# A helical minibinder for a MerR family regulator

The target is a MerR family transcriptional regulator from Lactobacillales: MTKTYKISEISSLTGLSVTTLHYYEDLDLLKPQHSDSNCHEFTEQDLAWLDFIKRALATGMPLAKIQEYAKLREQGDATIIQRIGLLVEQERVLRGQIAELEAHLDFILQKKHGYYDHLQKNSER

The starting design is a 63-residue minibinder: DRLERLGRRFWRDFKREFRQSFGSDISPEDVEAADALLDSGLHPQLIIFLESLREAGRERAAQ

Backbone model:
């Protein structure tokens, strides 16, 4: 049995505003089910998809890339390789950001270690 | 162009929905920040920023 949701229910479940969900539709990121011609209804698959969009935005994935991913996703399993390619590129970006943050952390740790050494010298006097 | 137009519509509609939900307008400081993100074409960052404002508004309303 396939449960469907109205946009207000999706908004409540995801925490996303109705306005944001409409924006996703305008951007071709989200497409409601249209079994009946007058219904904007969504499924549990759409909830999982919205979670992906939310997380992809949070990783800094460019909107054009998320739109490309969405378009490929609509084509089904035939595009899995291409979708993996988009995720690999975003992985490379994230790994670069992690390396930069690690360098910042190392600077702070070195500074902190220097003060510990300074305090040790003073206590030895 | 089309993305810019959609972004401006999104921002306008978000401001209206925010006022309806919380009974007050988004602060001038936050409007300026959102305008800057939209003008810079930073649509993912705009979405994230605006949803954070809504989250904060819900937390205030719950207290």
């Amino acid at each position: 049995m396939t449960k469907t949701y109205k946009i207000s229910e999706i908004s409540s479940l995801t925490g996303l505003s109705v306005t944001t969900l409409h924006y996703y539709e305008d951007l071709d990121l989200l497409k409601p089910q249209h079994s009946d011609s007058n219904c904007h209804e969504f499924t549990e698959q759409d909830l999982a998809w919205l979670d992906f969009i939310k997380r992809a935005l949070a990783t800094g994935m460019p909107l054009a890339k998320i739109q490309e991913y969405a378009k490929l996703r609509e084509q089904g399993d035939a595009t899995i390789i291409q979708r993996i390619g988009l995720l690999v590129e975003q992985e490379r970006v994230l790994r670069g950001q992690i390396a930069e943050l690690e360098a910042h952390l190392d600077f702070i740790l070195q500074k902190k270690h220097g003060y510990y050494d300074h305090l040790q010298k003073n206590s030895e006097r | 162009d089309r993305l810019e137009r959609l972004g401006r519509r999104f921002w306008r509609d978000f401001k209206r929905e925010f006022r309806q939900s919380f009974g007050s307008d988004i602060s001038p400081e936050d409007v300026e920040a959102a305008d800057a993100l939209l003008d810079s074409g930073l649509h993912p960052q705009l979405i994230i920023f605006l949803e954070s404002l809504r989250e904060a508004g819900r937390e205030r309303a719950a207290q």

The site on the target has a polar stretch from Gly15 to Thr20, rich in hydroxyls and accessible backbone groups, and a largely hydrophobic patch formed by Tyr23, Tyr24, Leu57 and Leu63, with Asp26 nearby. The binder meets it with helices 1 and 3. All structures and binding outcomes described here are computed, and none has been measured in an experiment.

Each mutant is made from, and compared with, the working design, meaning the best one so far.

## Where helices 1 and 3 meet the target

What does L3Y, near the start of the binder's helix 1, do? The mutant is expected to be a much weaker binder. Leu3 rests against the target's Leu63, whereas with tyrosine no reliable bound arrangement emerges. The larger, rigid ring may not fit the space available.

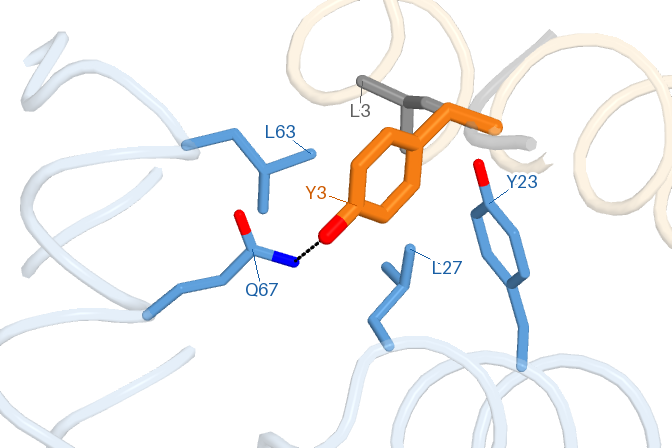
L3Y, with the old side chain in gray, the new one in orange, and target residues Tyr23, Leu27, Leu63 and Gln67 in blue. Throughout, dashed lines are the polar contacts of just the one model drawn; a bond that most other predictions lack is treated as absent in the text.

How does I47V, in helix 3, fare? It is expected to make a weaker binder. Ile47 lies against the target's Tyr23, Tyr24 and Leu57, and valine, one carbon smaller, no longer reaches Leu57. The binder's Glu17 also loses hydrogen bonds to the target's Ser17 and Val18 backbone, and its Glu51 loses close contact with target Thr20. Poorer filling of the hydrophobic patch seems to unsettle the polar stretch too.

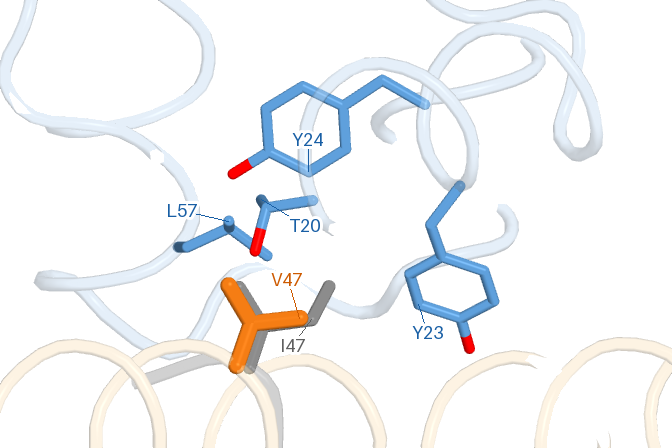
I47V beside target residues Thr20, Tyr23, Tyr24 and Leu57.

What follows from F14N, in helix 1? A far weaker binder is expected. Phe14 only grazes the target's Ser17, Thr19 and Thr20, yet the asparagine mutant cannot be placed on the target with confidence. Such light contacts do not explain the loss, though the ring might help hold the binder's own helices together.

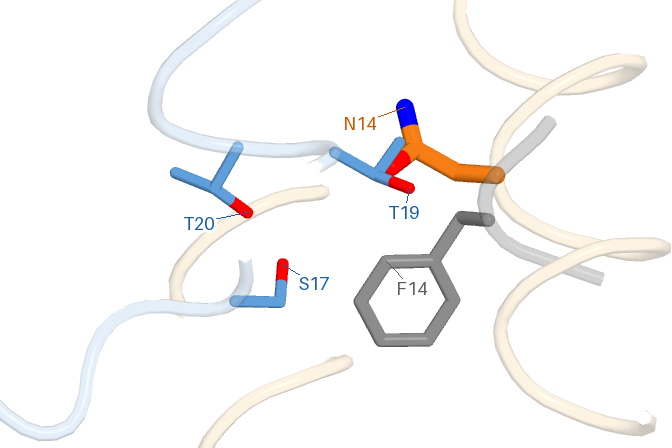
F14N laid onto the earlier design's pose, near target residues Ser17, Thr19 and Thr20.

What happens when G7A adds a methyl group to helix 1? This mutant is expected to be a stronger binder, and it becomes the working design. Alanine, like glycine, only brushes the target's Tyr23. The contacts do not account for the gain, since some are lost: the binder's Leu3 eases off target Leu63, and its Glu17 and His43 give up hydrogen bonds to target Ser17 and Tyr23, respectively. Alanine plausibly steadies the helix while taking up very little room.

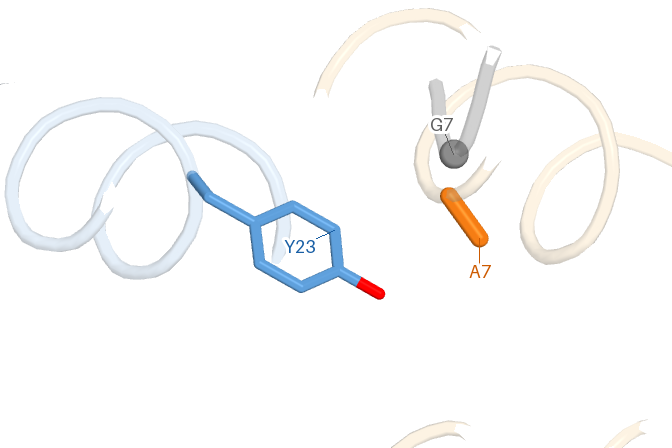
G7A next to the target's Tyr23.

## Around the target's Tyr23 and Leu27

With Ala7 in place, what does I47V do? Again the expectation is a weaker binder. Of isoleucine's partners on the target, valine keeps Tyr23 but loses Tyr24 and Leu57, and the binder's Glu51 once more draws away from target Thr20. The same result in two backgrounds suggests that isoleucine's extra reach matters.

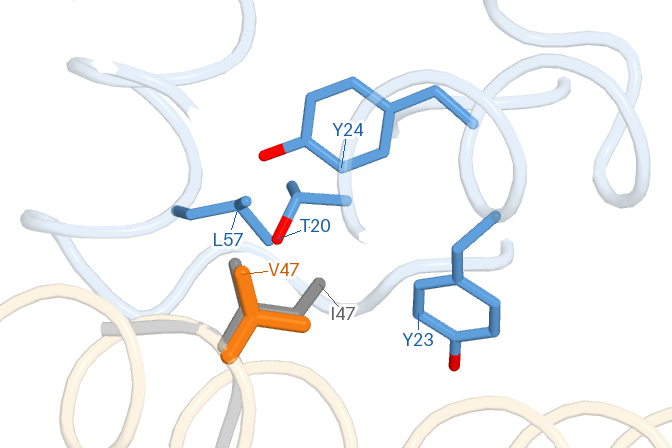
I47V among target residues Thr20, Tyr23, Tyr24 and Leu57.

How does the design respond to A7F? The mutant is expected to be a far weaker binder. Ala7 sits just within reach of the target's Tyr23, and with phenylalanine there is no dependable prediction of the complex. The gap between helix 1 and the target is probably too narrow for a ring.

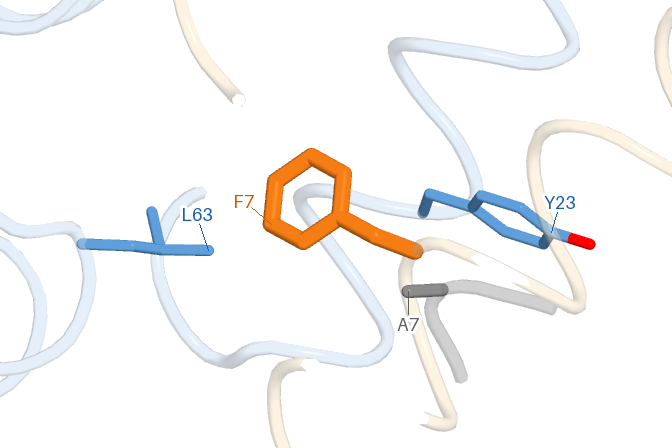
A7F with the target's Tyr23 and Leu63.

And A7L, which puts an aliphatic side chain there? This too is expected to be a much weaker binder. Alanine's light touch on target Tyr23 gives way to an uncertain placement of the whole binder. Leucine forms helices readily, so size is the likelier problem. Among the residues tried at position 7, only alanine is both small and helix-favoring.

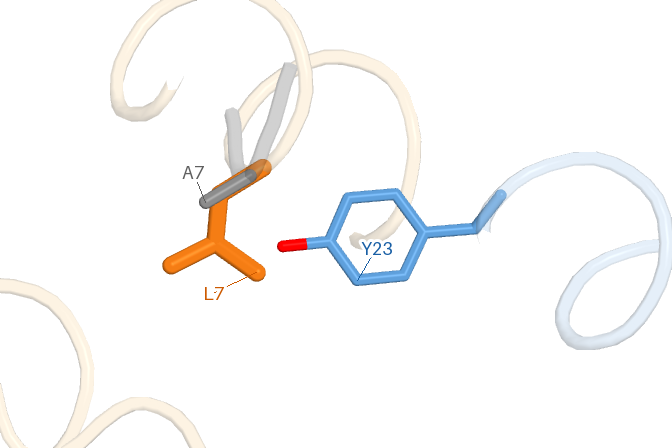
A7L alongside the target's Tyr23.

What comes of L3I, which moves a side-chain branch nearer the backbone? It is expected to give a binder of about the same strength, so Leu3 stays. In the working design, leucine only skims the target's Leu27 and Gln67, and isoleucine does likewise. The position seems to accept either shape at this size, although it did not accept tyrosine.

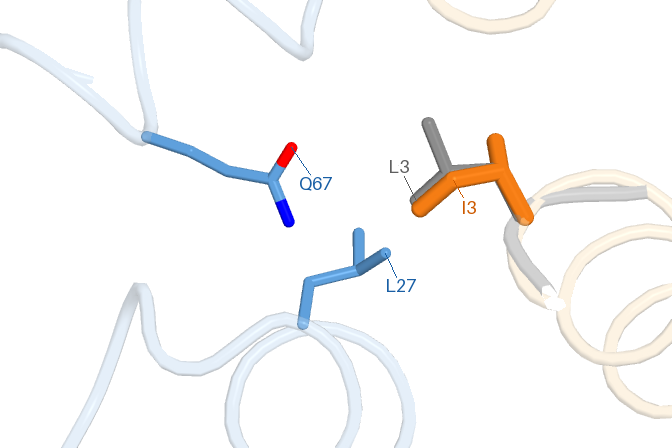
L3I near target residues Leu27 and Gln67.

## Helix 3 and the target's Leu57

What is the effect of I48A? A much weaker binder is expected. Ile48 presses against the target's Leu57, and with alanine the prediction no longer settles on a bound position. A lone methyl group probably leaves too much of this hydrophobic contact unfilled.

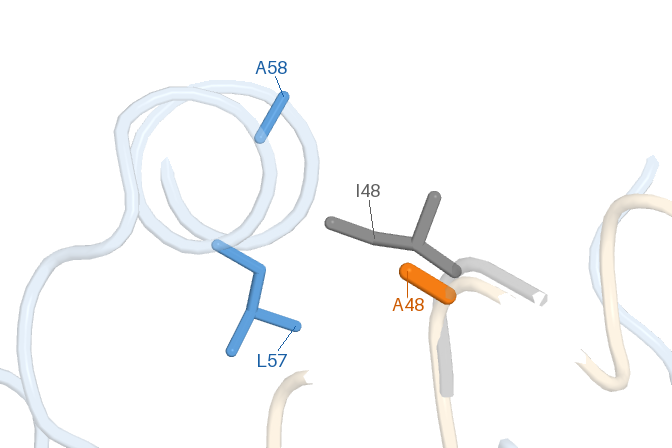
I48A opposite the target's Leu57 and Ala58.

What about P44G, one turn earlier in the same helix? The mutant is expected to be a much stronger binder and takes over as the working design, now carrying G7A/P44G. Pro44 sits against the target's Leu57 and Leu63. Glycine hardly reaches either, but the binder's Ile47 gains close contact with Leu63. Removing the proline ring may let helix 3 settle so that Ile47 covers more of the patch. A residue can touch the target and still hold a neighbor back.

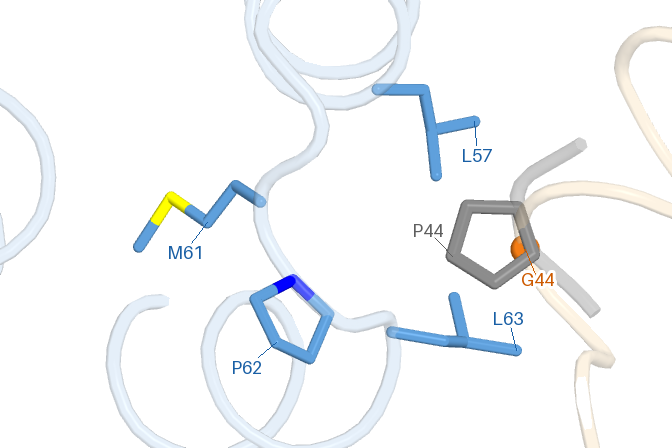
P44G with target residues Leu57, Met61, Pro62 and Leu63.

## Along the face of helix 1

How does R9K, which exchanges one positive side chain for another, turn out? The mutant is expected to be neither a stronger nor a weaker binder, and Arg9 is kept. Arginine, which formed a salt bridge with the target's Asp26 at the start, has only marginal contact with it in the working design. Lysine restores the bridge, but ion pairs often yield little where water competes for both charges, which may be the case here.

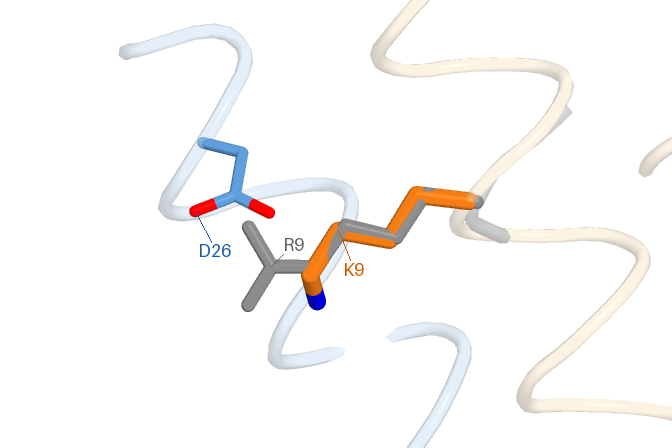
R9K beside the target's Asp26.

What does F10V do? It is expected to produce a far weaker binder. Phe10 spreads across the target's Thr19, Thr20 and Tyr23, linking the polar stretch to the hydrophobic patch, while the valine mutant has no convincing fit to the site. Valine is probably too short to span these residues, and it is also less suited to a helix.

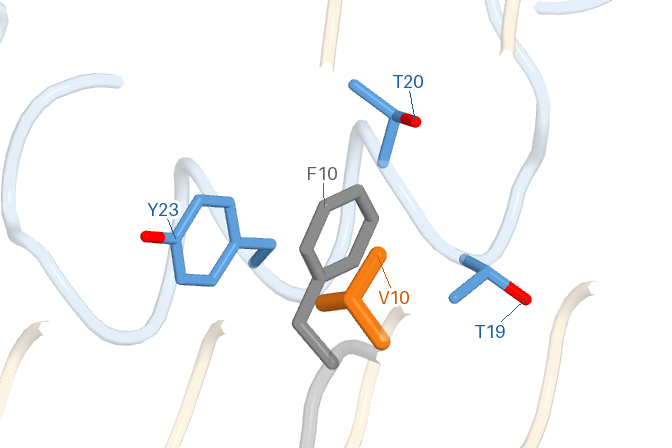
F10V facing target residues Thr19, Thr20 and Tyr23.

What results from E17Y, further along the helix? The expected outcome is a weaker binder. Glu17 hydrogen-bonds to the backbone of the target's Val18 and Thr19 and to the Thr19 hydroxyl. Tyrosine leans on target Ser17 instead, and the binder's Phe14 gains contact with Thr19. This packing apparently cannot replace a carboxylate, which is well suited to the free backbone NH groups at the start of a target helix.

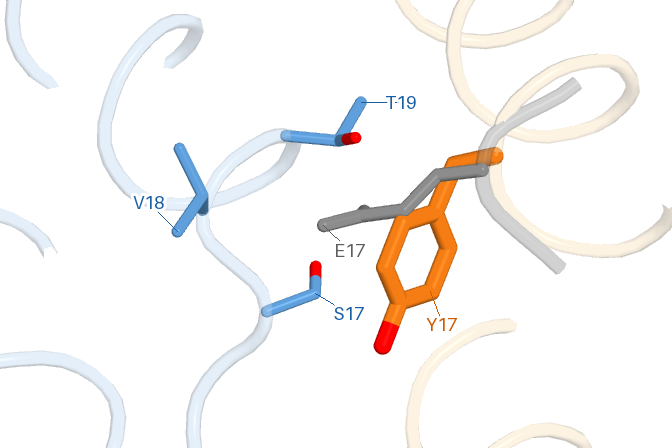
E17Y at the target's Ser17, Val18 and Thr19.

## The hydrophobic patch and the periphery

How does I48V, in helix 3, compare? It is expected to be a similarly strong binder, and the edit is not carried forward. Valine preserves isoleucine's contact with the target's Leu57, and the binder's Glu17 regains its hydrogen bond to target Ser17. Taken with I48A, this suggests that position 48 needs some hydrophobic bulk and that valine supplies enough.

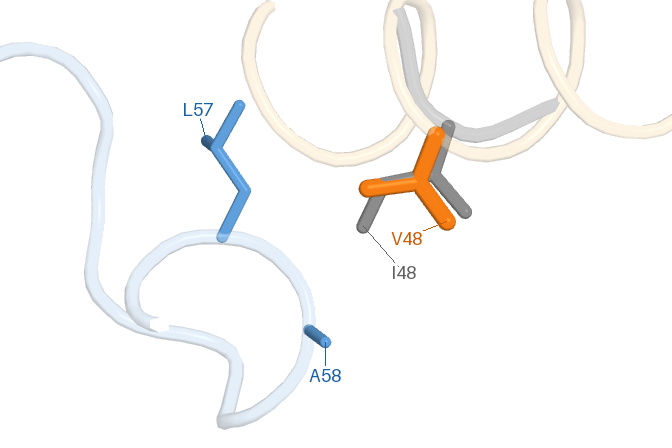
I48V next to target residues Leu57 and Ala58.

What does D1S, at the binder's N terminus, bring? Predicted binding is essentially unchanged, so Asp1 remains. Neither aspartate nor serine makes lasting contact with the target from this loop position, which is consistent with the lack of effect.

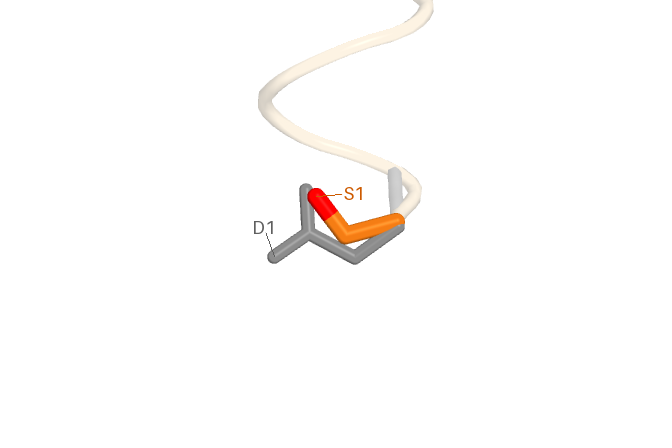
D1S, with no target residue close enough to be drawn.

What happens with I47M, which gives helix 3 a longer, unbranched side chain? The mutant is expected to be a much weaker binder. Methionine keeps isoleucine's contacts with the target's Tyr23, Tyr24, Leu57 and Leu63 and adds Leu27. However, the binder's Glu51 loses its hydrogen bonds to the side chain and backbone of target Ser17, even as its Glu17 gains one to that serine. Methionine may shift helix 3, and its flexibility may carry a cost. Since valine also disturbs Glu51, the exact shape at position 47 seems to matter more than how much it touches.

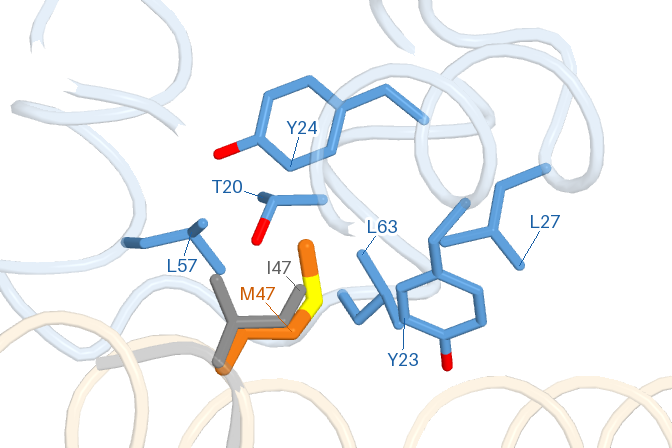
I47M among target residues Thr20, Tyr23, Tyr24, Leu27, Leu57 and Leu63.

What follows when R9L removes a charge from helix 1? A binder of much the same strength is expected, and the working design stands. Arginine's faint contact with the target's Asp26 disappears, leucine finds no steady partner, and the binder's Glu17 picks up a hydrogen bond to target Ser17. With arginine, lysine and leucine all faring alike, pairing position 9 with Asp26 appears to contribute little.

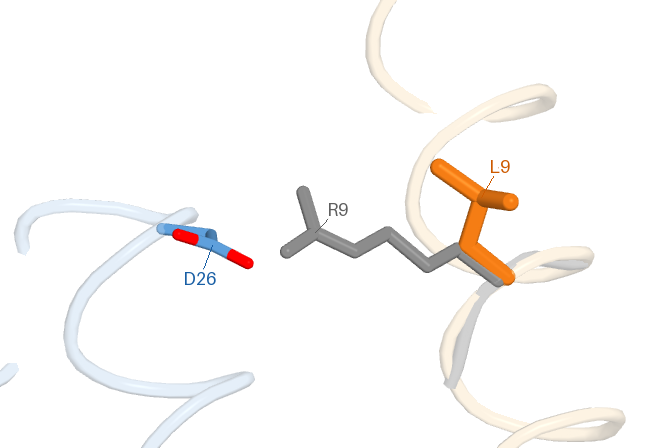
R9L near the target's Asp26.

## The interface as a whole

The best design carries G7A/P44G and is expected to be a much stronger binder than the starting one, with a confidently predicted interface.

Its sequence is: DRLERLARRFWRDFKREFRQSFGSDISPEDVEAADALLDSGLHGQLIIFLESLREAGRERAAQ

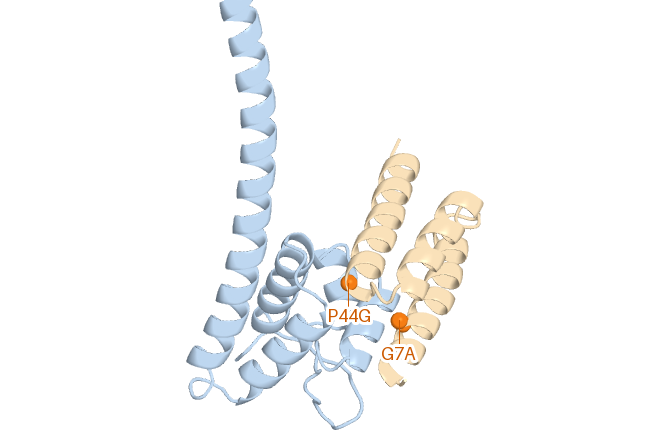
The final complex, with the target in pale blue, the binder in pale orange and the G7A/P44G edits as orange spheres.

The predictions favor a binder that covers the target's hydrophobic patch with closely fitted side chains. On the binder, that means isoleucine at 47 against target Tyr23, Tyr24, Leu57 and Leu63, isoleucine or valine at 48 against Leu57, and phenylalanine at 10 across Thr19, Thr20 and Tyr23. The binder's Phe14 is also worth keeping despite its light contact.

At the polar stretch, they favor carboxylates that reach both backbone and hydroxyl groups: the binder's Glu17 for target Val18 and Thr19, and its Glu51 for target Ser17 and Thr20. The binder's Arg54 bonds to the backbone of target Gly15, and its Leu6 rests on target Asp26. Positions 6, 51 and 54 are never edited, so their roles are inferred from contacts alone.

Next to these anchors, the predictions favor small residues, alanine at 7 and glycine at 44, while positions 1 and 9 tolerate the substitutions tried. They argue against bulk at 7, tyrosine at 3 or 17, valine at 10, asparagine at 14, alanine at 48, and either valine or methionine at 47.